Q: The target is the Co2+/Mg2+ efflux protein ApaG.

Target sequence: MANPQLKCSVLVQVLPEHTDAQQGVHAFSYQITIENIGDITAQVIGRHWHITDAQGTEQTVDGLALVGHQPLLAPGEKFQYSSWAQIATPQGSMHGRLLCVTEAAEVFYTEVPEFMLADSGALH

Starting minibinder: QELNEGEISEEIIEELIEEFLEWIDENGSVNPEVFEAAFNSLIYKLQENGISFKEAKLFFVRKVFEYLIENGLTEALDIFVDFWDSQYEEE

Folding the sequences together gives this model.
């Protein structure tokens, strides 16, 4: 098998009903689509998130992937889920990686490139 | 025997993995040499039960990663990932 490869894409929305600017609480949902663009079946086992607010305050999140699921993705298969994050400023950023294992028991990380936690109206 | 050729008892494998994880947890899993010694002991115990590690490999690695993540053992996780990568190259 040449190369395991998963591709991640992310959509972000503000959660106004869970945002309280007076209390420094800004909540965002994110929807992640994970697609196996490689040639070997792989399973997502765990996640690591790095979250930074506009003040430069950093948080990390570690856990079993992904909202109660550890998706097993054959080549061409996709898995989509939504989750949320909370930061102390009206905007910030998030990036991370997914710990994955192929059907041949090889370990690899899938990078989730940085995405913004921001009100979509502020982006244009 | 019903458990001969081509069949691996997940119960035996799971029991041996739990012993390995308890040993790692008790003995300071942050030391790579301790990790390697415990892993070699696991391989020996699997062989004593008629189980080749090749047959148990995927189930083992999945259970170990899940345990380390669930229990917040991030330093041990990093050590095990590095160890596992080195084993893969030598296959």
């Amino acid at each position: 098998m040449a190369n395991p490869q998963l591709k991640c894409s992310v959509l972000v929305q503000v959660l106004p009903e869970h945002t309280d600017a007076q209390q420094g609480v800004h909540a965002f949902s994110y929807q992640i689509t994970i697609e196996n663009i490689g040639d070997i079946t792989a399973q997502v086992i765990g996640r690591h998130w790095h979250i930074t607010d506009a003040q430069g305050t950093e948080q990390t999140v570690d856990g079993l992937a992904l909202v109660g699921h550890q998706p097993l993705l054959a080549p061409g298969e996709k898995f989509q889920y939504s989750s949320w994050a909370q930061i102390a400023t009206p905007q910030g950023s998030m990036h991370g990686r997914l710990l994955c294992v192929t059907e041949a028991a090889e370990v690899f990380y899938t990078e989730v490139p940085e995405f913004m936690l921001a009100d979509s109206g502020a982006l244009h | 025997q019903e458990l001969n050729e081509g069949e691996i008892s997940e119960e035996i494998i799971e029991e041996l993995i739990e012993e390995f994880l308890e040993w790692i947890d008790e003995n300071g899993s942050v030391n790579p040499e301790v990790f390697e010694a415990a892993f070699n002991s696991l391989i020996y115990k699997l062989q004593e039960n008629g189980i080749s590690f090749k047959e148990a490999k995927l189930f083992f690695v999945r259970k170990v990663f899940e345990y380390l993540i669930e229990n917040g053992l991030t330093e041990a996780l990093d050590i095990f990932v590095d160890f596992w990568d080195s084993q893969y190259e030598e296959e």

A: All structures and binding effects here are computed predictions, not measurements.

Q: Binder Trp84 hydrogen-bonds to the backbone of target Ala105 and rests on Val107, which binder Asp85 grazes. Is changing Trp84 to Ile and Asp85 to Met bad news for predicted binding?

A: Yes, very bad news. Both still reach target Val107, but the pose shifts and the hydrogen bond disappears, plausibly because isoleucine has no side-chain donor.

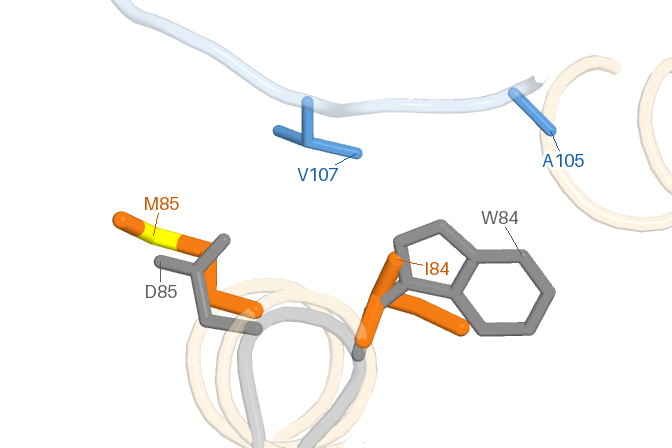
Trp84 to Ile and Asp85 to Met near target Ala105 and Val107, with old side chains gray, new ones orange and target residues blue. Only one of the repeated predictions is pictured each time, with dashes for its possible hydrogen bonds; the discussion ignores those that don't recur across predictions.

Q: Binder Arg62 contacts target Ile45, Glu66 target Leu64 and Gln70, Val81 target Val107 and Tyr109, and Tyr88 target Glu106. With Arg62 to Met, Glu66 to Leu, Val81 to Ala and Tyr88 to His, do we lose predicted affinity?

A: Yes, it falls sharply, and no reliable pose emerges. Lost hydrogen bonding and a smaller side chain at 81 may both contribute.

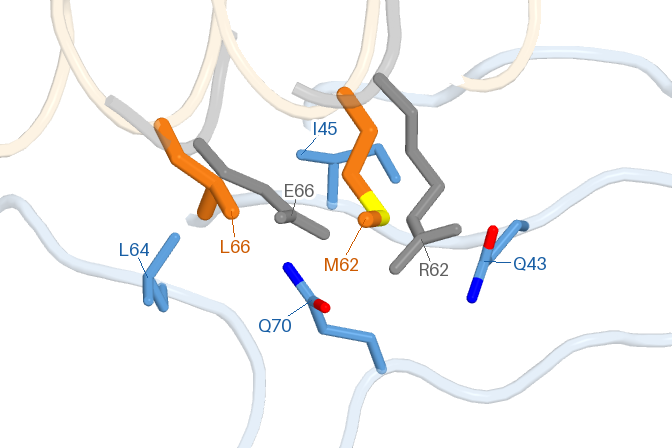
Arg62 to Met and Glu66 to Leu, overlaid on the parent pose near target Ile45, Leu64 and Gln70.

Q: Binder Lys57 lies against target Ala105. If Lys57 to Pro and Val81 to Ser were the only differences from the parent sequence, would modelled binding stay the same?

A: No, it would drop steeply, with no dependable placement. Proline may disrupt helix 3, while serine poorly matches target Val107.

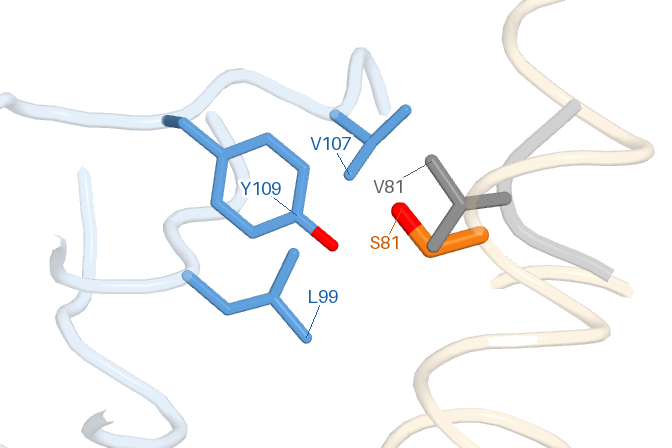
Val81 to Ser, overlaid near target Leu99, Val107 and Tyr109.

Q: Binder Val61 touches target Ala105, and Ile69 covers target Ile45, Gly63 and Leu64. Do Val61 to Asn, Glu66 to Asp, Ile69 to Asn and Val81 to Ser hurt predicted binding?

A: Yes, severely, leaving the pose uncertain. Three hydrophobic side chains turn polar, which probably suits this greasy surface poorly.

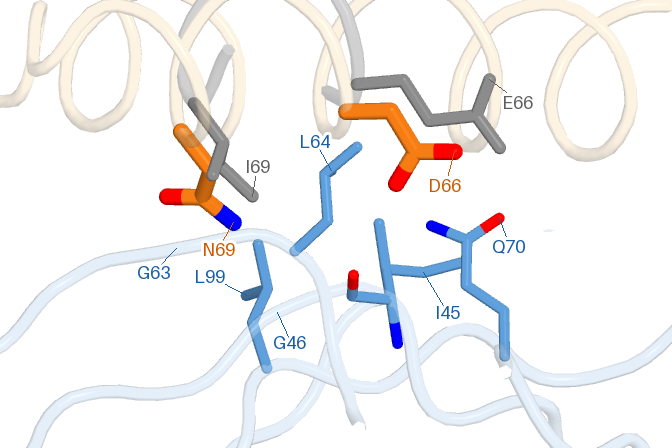
Ile69 to Asn and Glu66 to Asp, overlaid near target Ile45, Leu64 and Gln70.

Q: Binder Leu58, next to Lys57, contacts target Glu103 and Ala105. Do Lys57 to Val and Leu58 to Phe cost predicted affinity?

A: Yes, a great deal, and the binder finds no clear position. Valine favors helices less than lysine, and phenylalanine may crowd the target.

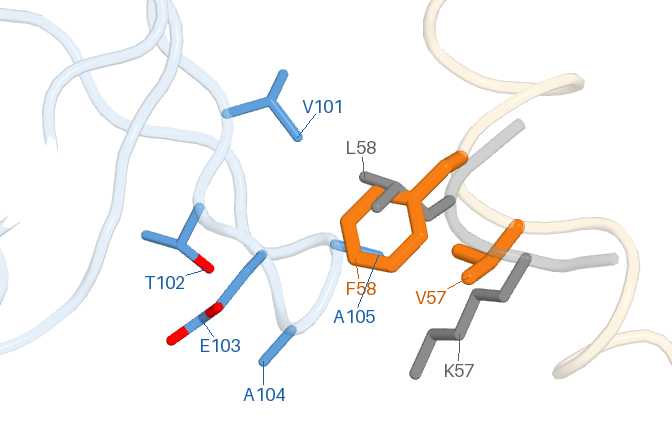
Leu58 to Phe and Lys57 to Val, overlaid near target Glu103 and Ala105.

Q: Binder Phe65 sits on target Leu99, Val101 and Val107, while Asp78 brushes target Arg97 and Tyr109. Would modelled binding be unchanged with Phe65 to Asn and Asp78 to Ser?

A: No, it would be far weaker, without a trustworthy pose. Asparagine likely cannot cover that hydrophobic patch, and serine removes a charge complementary to target Arg97.

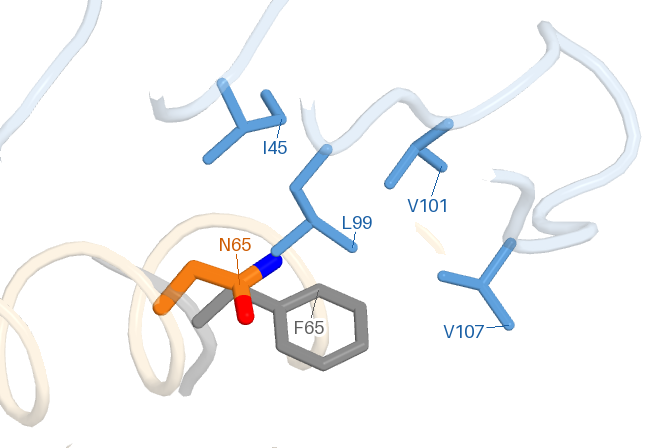
Phe65 to Asn, overlaid near target Leu99, Val101 and Val107.

Q: Binder Arg62, Glu66 and Ile69 face the target around Ile45 and Leu64, and Trp84 bonds to target Ala105. Are Arg62 to Tyr, Glu66 to Lys, Ile69 to Leu and Trp84 to Ser bad for predicted binding?

A: Yes, very. No convincing complex forms, perhaps because contacts on helices 3 and 4 are disturbed together.

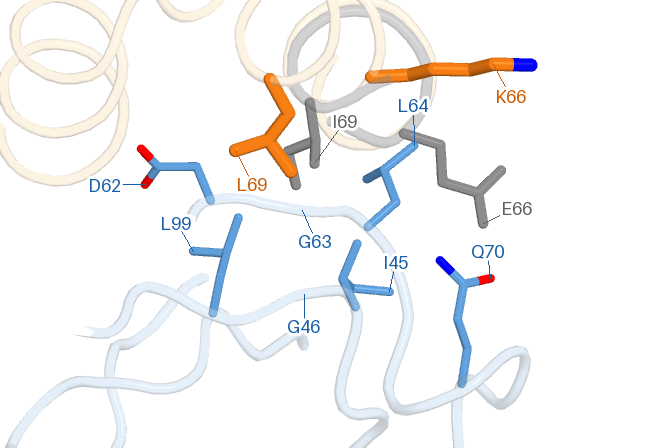
Ile69 to Leu and Glu66 to Lys near target Ile45, Leu64 and Gln70.

Q: Binder Val61 meets target Ala105, and Glu70 meets target Leu64. With Val61 to Phe and Glu70 to Val, does predicted affinity fall?

A: Yes, steeply, and the pose is unresolved. A ring may be too bulky at 61, though the other substitution could contribute.

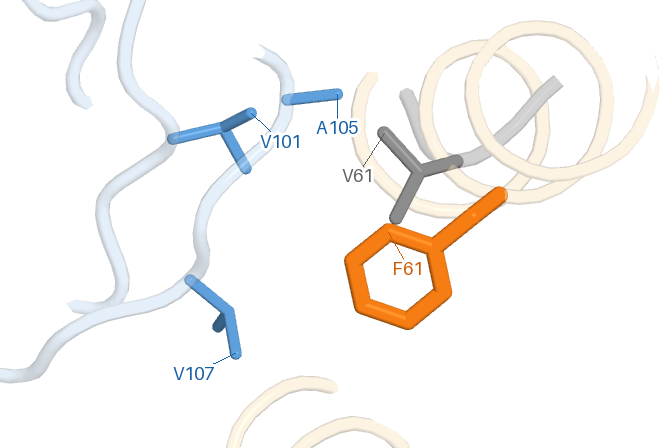
Val61 to Phe, overlaid near target Val101, Ala105 and Val107.

Q: Binder Trp23, in helix 1, makes no lasting target contact, and Asp85 only grazes target Val107. Would Trp23 to Phe and Asp85 to Lys leave modelled binding the same?

A: No, it would increase, and this mutant becomes the parent sequence. Lys85 now lies against target Val107, probably helped by its longer hydrocarbon stem. Phe23 stays off the interface but could act through the fold.

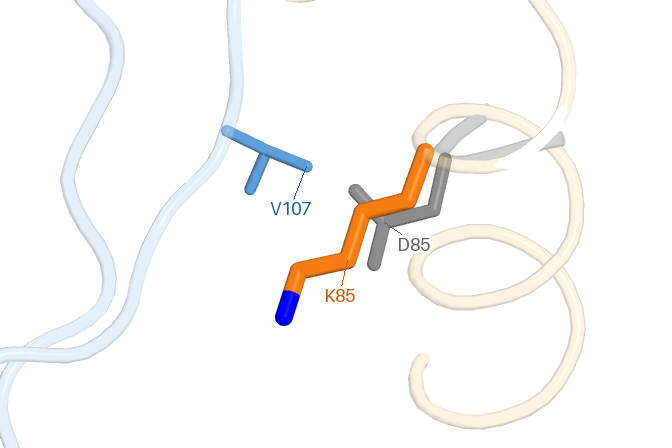
Asp85 to Lys beside target Val107.

Q: In this parent, binder Asp78 forms a salt bridge with target Arg97, and Lys57 touches target Ala105. Are Lys57 to Gln and Asp78 to Glu bad news for predicted binding?

A: Yes, it weakens. Both contacts survive, and binder Tyr88 even gains hydrogen bonds to the backbone of target Ala104 and Ala105, so the contacts don't explain the decline.

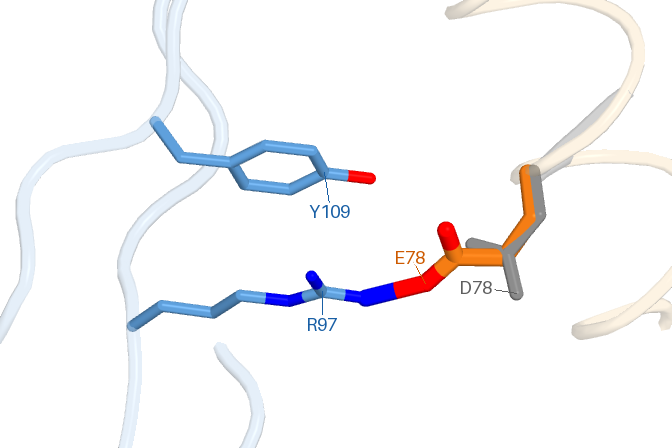
Asp78 to Glu near target Arg97 and Tyr109.

Q: Binder Lys54 has no stable contact, Glu70 touches target Leu64, Leu77 skims target Leu99, and Val81 covers target Val107 and Tyr109. Do we lose predicted affinity with Lys54 to Gln, Glu70 to Met, Leu77 to Tyr and Val81 to Glu?

A: Yes, it falls. Glu81 hydrogen-bonds to target Tyr109 but leaves Val107. The binder also loses its salt bridge to target Arg97, Phe65's contact with target Val101 and Lys85's with Val107. One new polar bond apparently cannot repay those losses.

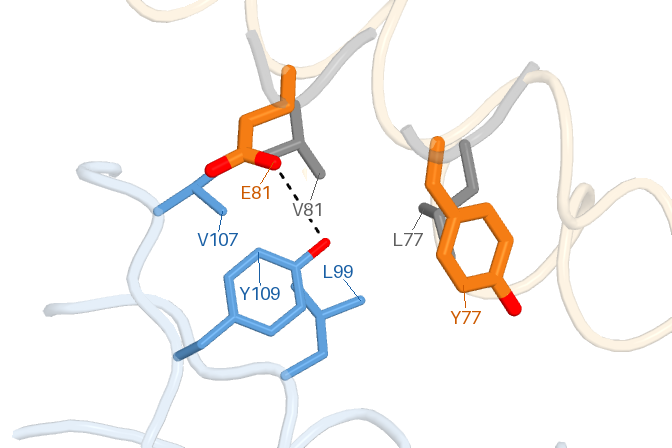
Val81 to Glu and Leu77 to Tyr near target Leu99, Val107 and Tyr109.

Q: Binder Arg62 rests on target Ile45, Thr74 brushes target Asp62, Lys85 meets target Val107, and Tyr88 now has no steady partner. Would modelled binding hold with Arg62 to Ser, Thr74 to Lys, Lys85 to Met and Tyr88 to Asn?

A: No, it would fall greatly, with no credible pose. Serine may be too short to reach target Ile45, though blame cannot be assigned.

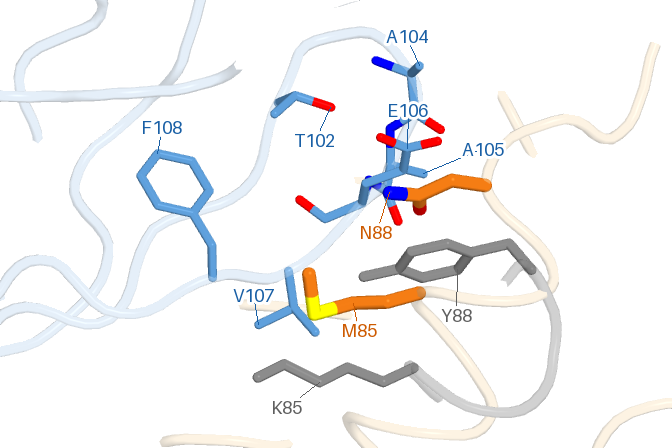
Lys85 to Met and Tyr88 to Asn, overlaid near target Glu106 and Val107.

Q: Binder Ile17 and Ile79 lack steady target contacts, Phe65 covers target Leu99, Val101 and Val107, and Asp78 pairs with target Arg97. Do Ile17 to Ala, Phe65 to Leu, Asp78 to Glu and Ile79 to Ser harm predicted binding?

A: No, it improves, making this mutant the parent sequence. Glu78 keeps the salt bridge, Leu65 contacts only target Leu99, and Lys85 stops packing against target Val107. Fewer contacts don't explain a gain, but leucine, unlike asparagine earlier, keeps position 65 hydrophobic.

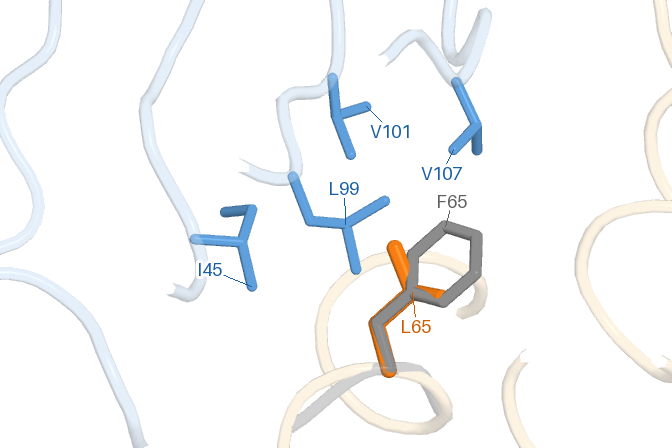
Phe65 to Leu near target Leu99, Val101 and Val107.

Q: Binder Glu22 has no lasting target contact, while Glu66 touches target Leu64 and hydrogen-bonds to Gln70. Do Glu22 to Asp and Glu66 to Ile lower predicted affinity?

A: No, it is roughly kept, and the parent stays. Ile66 retains target Leu64 without the hydrogen bond, suggesting that bond is dispensable here.

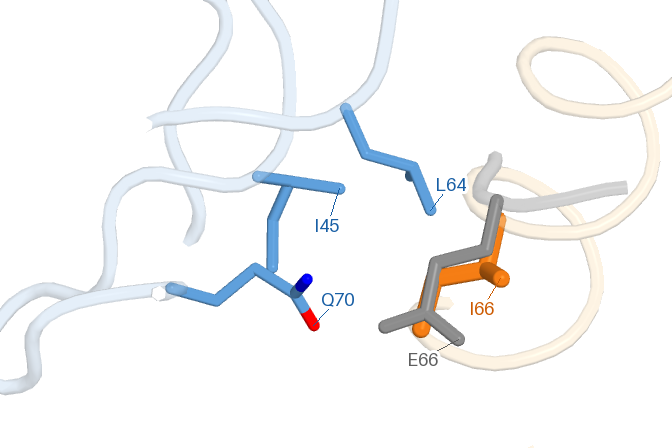
Glu66 to Ile near target Leu64 and Gln70.

Q: Binder Leu77 now sits against target Leu99, and Lys57 still meets target Ala105. Would modelled binding be the same with Lys57 to Phe and Leu77 to Tyr?

A: No, it would be much weaker, with no settled pose. Either ring may be too large for its site.

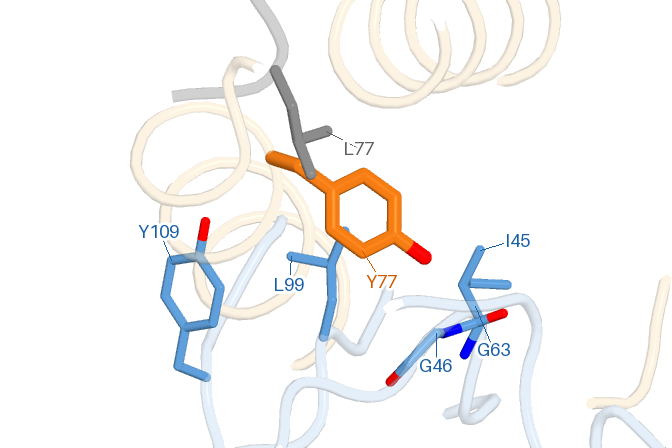
Leu77 to Tyr, overlaid near target Leu99 and Tyr109.

Q: Binder Lys57 and Arg62 lie on target Ala105 and Ile45, respectively. Are Lys57 to Glu and Arg62 to Glu bad news for predicted binding?

A: Yes, very bad. Glu57 keeps its contact, but Glu62 only skims target Gln43 and Ile45. Binder Tyr88 gains target Glu106, while Lys85 and Glu89 lose their hydrogen bonds to the backbone of target Val107. An already acidic binder may be repelled by target Glu103 and Glu106.

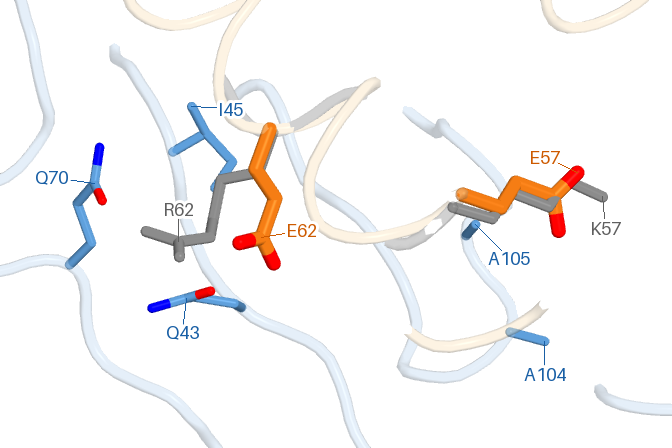
Arg62 to Glu and Lys57 to Glu near target Gln43, Ile45 and Ala105.

Q: Binder Lys54 has no regular partner, Val61 touches target Ala105, Glu70 target Leu64, and Glu91 grazes target Met1. Do Lys54 to Tyr, Val61 to Tyr, Glu70 to Trp and Glu91 to Asp cost predicted affinity?

A: Yes, heavily. Tyr54 reaches target Ala104 and Ala105, and Trp70 keeps Leu64, but Tyr61 loses its contact and both backbone bonds to target Val107 vanish. As with phenylalanine, a ring at 61 may not fit.

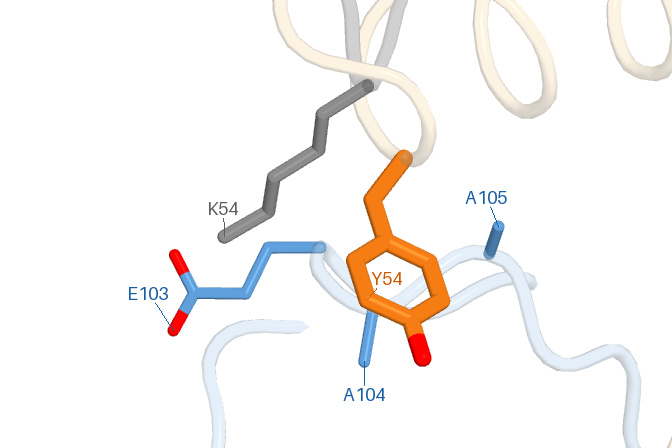
Lys54 to Tyr near target Glu103, Ala104 and Ala105.

Q: Binder Glu70 contacts target Leu64, and Val81 target Val107. Would Glu70 to Ser and Val81 to Met leave modelled binding the same?

A: Yes, about the same, so the parent stays. Met81 spreads over target Leu99, Val107 and Tyr109, and Glu78 gains a hydrogen bond to Tyr109. However, Ser70 hardly reaches target Leu64, and Lys85 trades its backbone bond for packing. These changes may cancel.

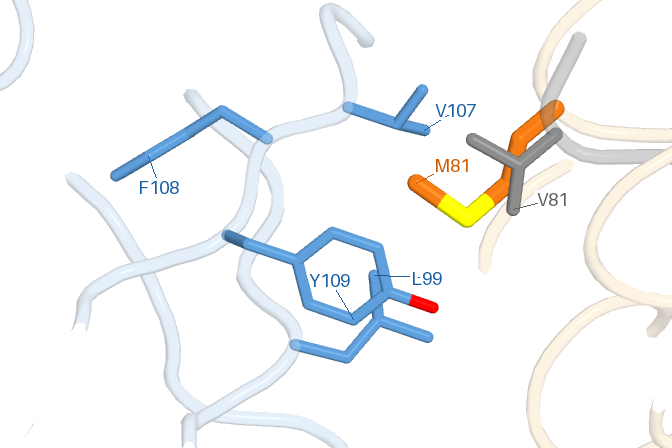
Val81 to Met near target Leu99, Val107 and Tyr109.

Q: Binder Glu70 rests on target Leu64, and Glu91 brushes target Met1. Are Glu70 to Tyr and Glu91 to Ala bad for predicted binding?

A: No, neither good nor bad, and the parent stays. Tyr70 keeps target Leu64, while Ala91 loses a marginal contact. Neither position seems to need its charge.

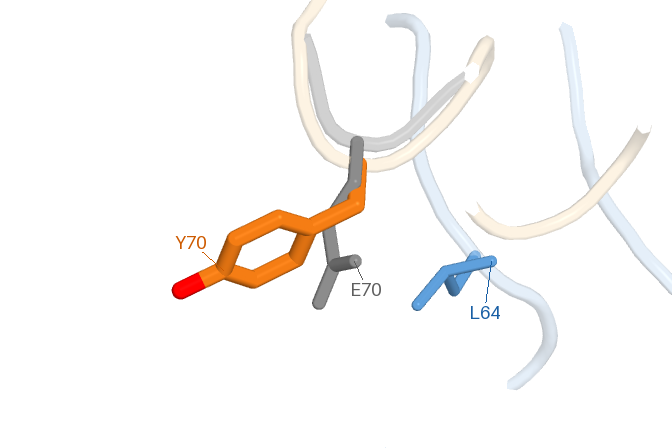
Glu70 to Tyr beside target Leu64.

Q: Which design comes out best overall?

A: The parent sequence carrying Ile17 to Ala, Trp23 to Phe, Phe65 to Leu, Asp78 to Glu, Ile79 to Ser and Asp85 to Lys. It has a confidently modelled interface and better predicted binding than the start.

Final sequence: QELNEGEISEEIIEELAEEFLEFIDENGSVNPEVFEAAFNSLIYKLQENGISFKEAKLFFVRKVLEYLIENGLTEALESFVDFWKSQYEEE

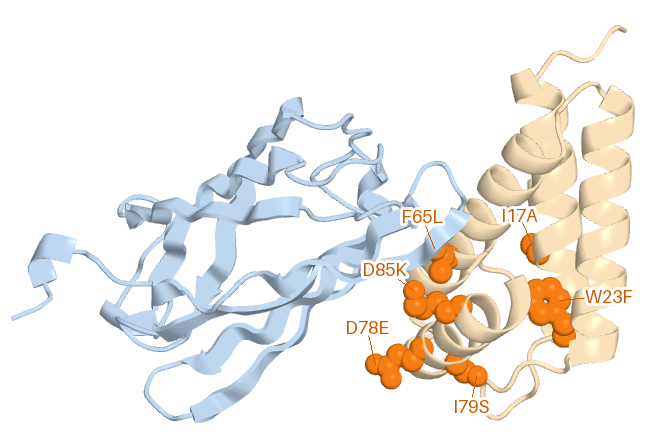
The final complex, with the target pale blue, the binder pale orange and side chains that differ from the start as orange spheres.

Q: What does this target want from a binder?

A: Substitutions always came in groups, so single-position preferences are inferences. The predictions favor hydrophobic side chains on helices 3 and 4: a compact Val61 at target Ala105, Leu58 beside it, Leu65 and Leu77 on target Leu99, Ile69 over target Ile45 and Leu64, and valine or methionine at 81 on target Val107.

Around these, they favor Lys57 and Arg62, an acid at 78 for target Arg97, and Trp84, Lys85 and Glu89 hydrogen-bonding to the target backbone at Ala105 and Val107. Binder positions 66 and 70 tolerate some variation. The predictions disfavor polar residues at the hydrophobic positions, rings at 61 or 77, proline in helix 3, and replacing Lys57, Arg62 or Trp84.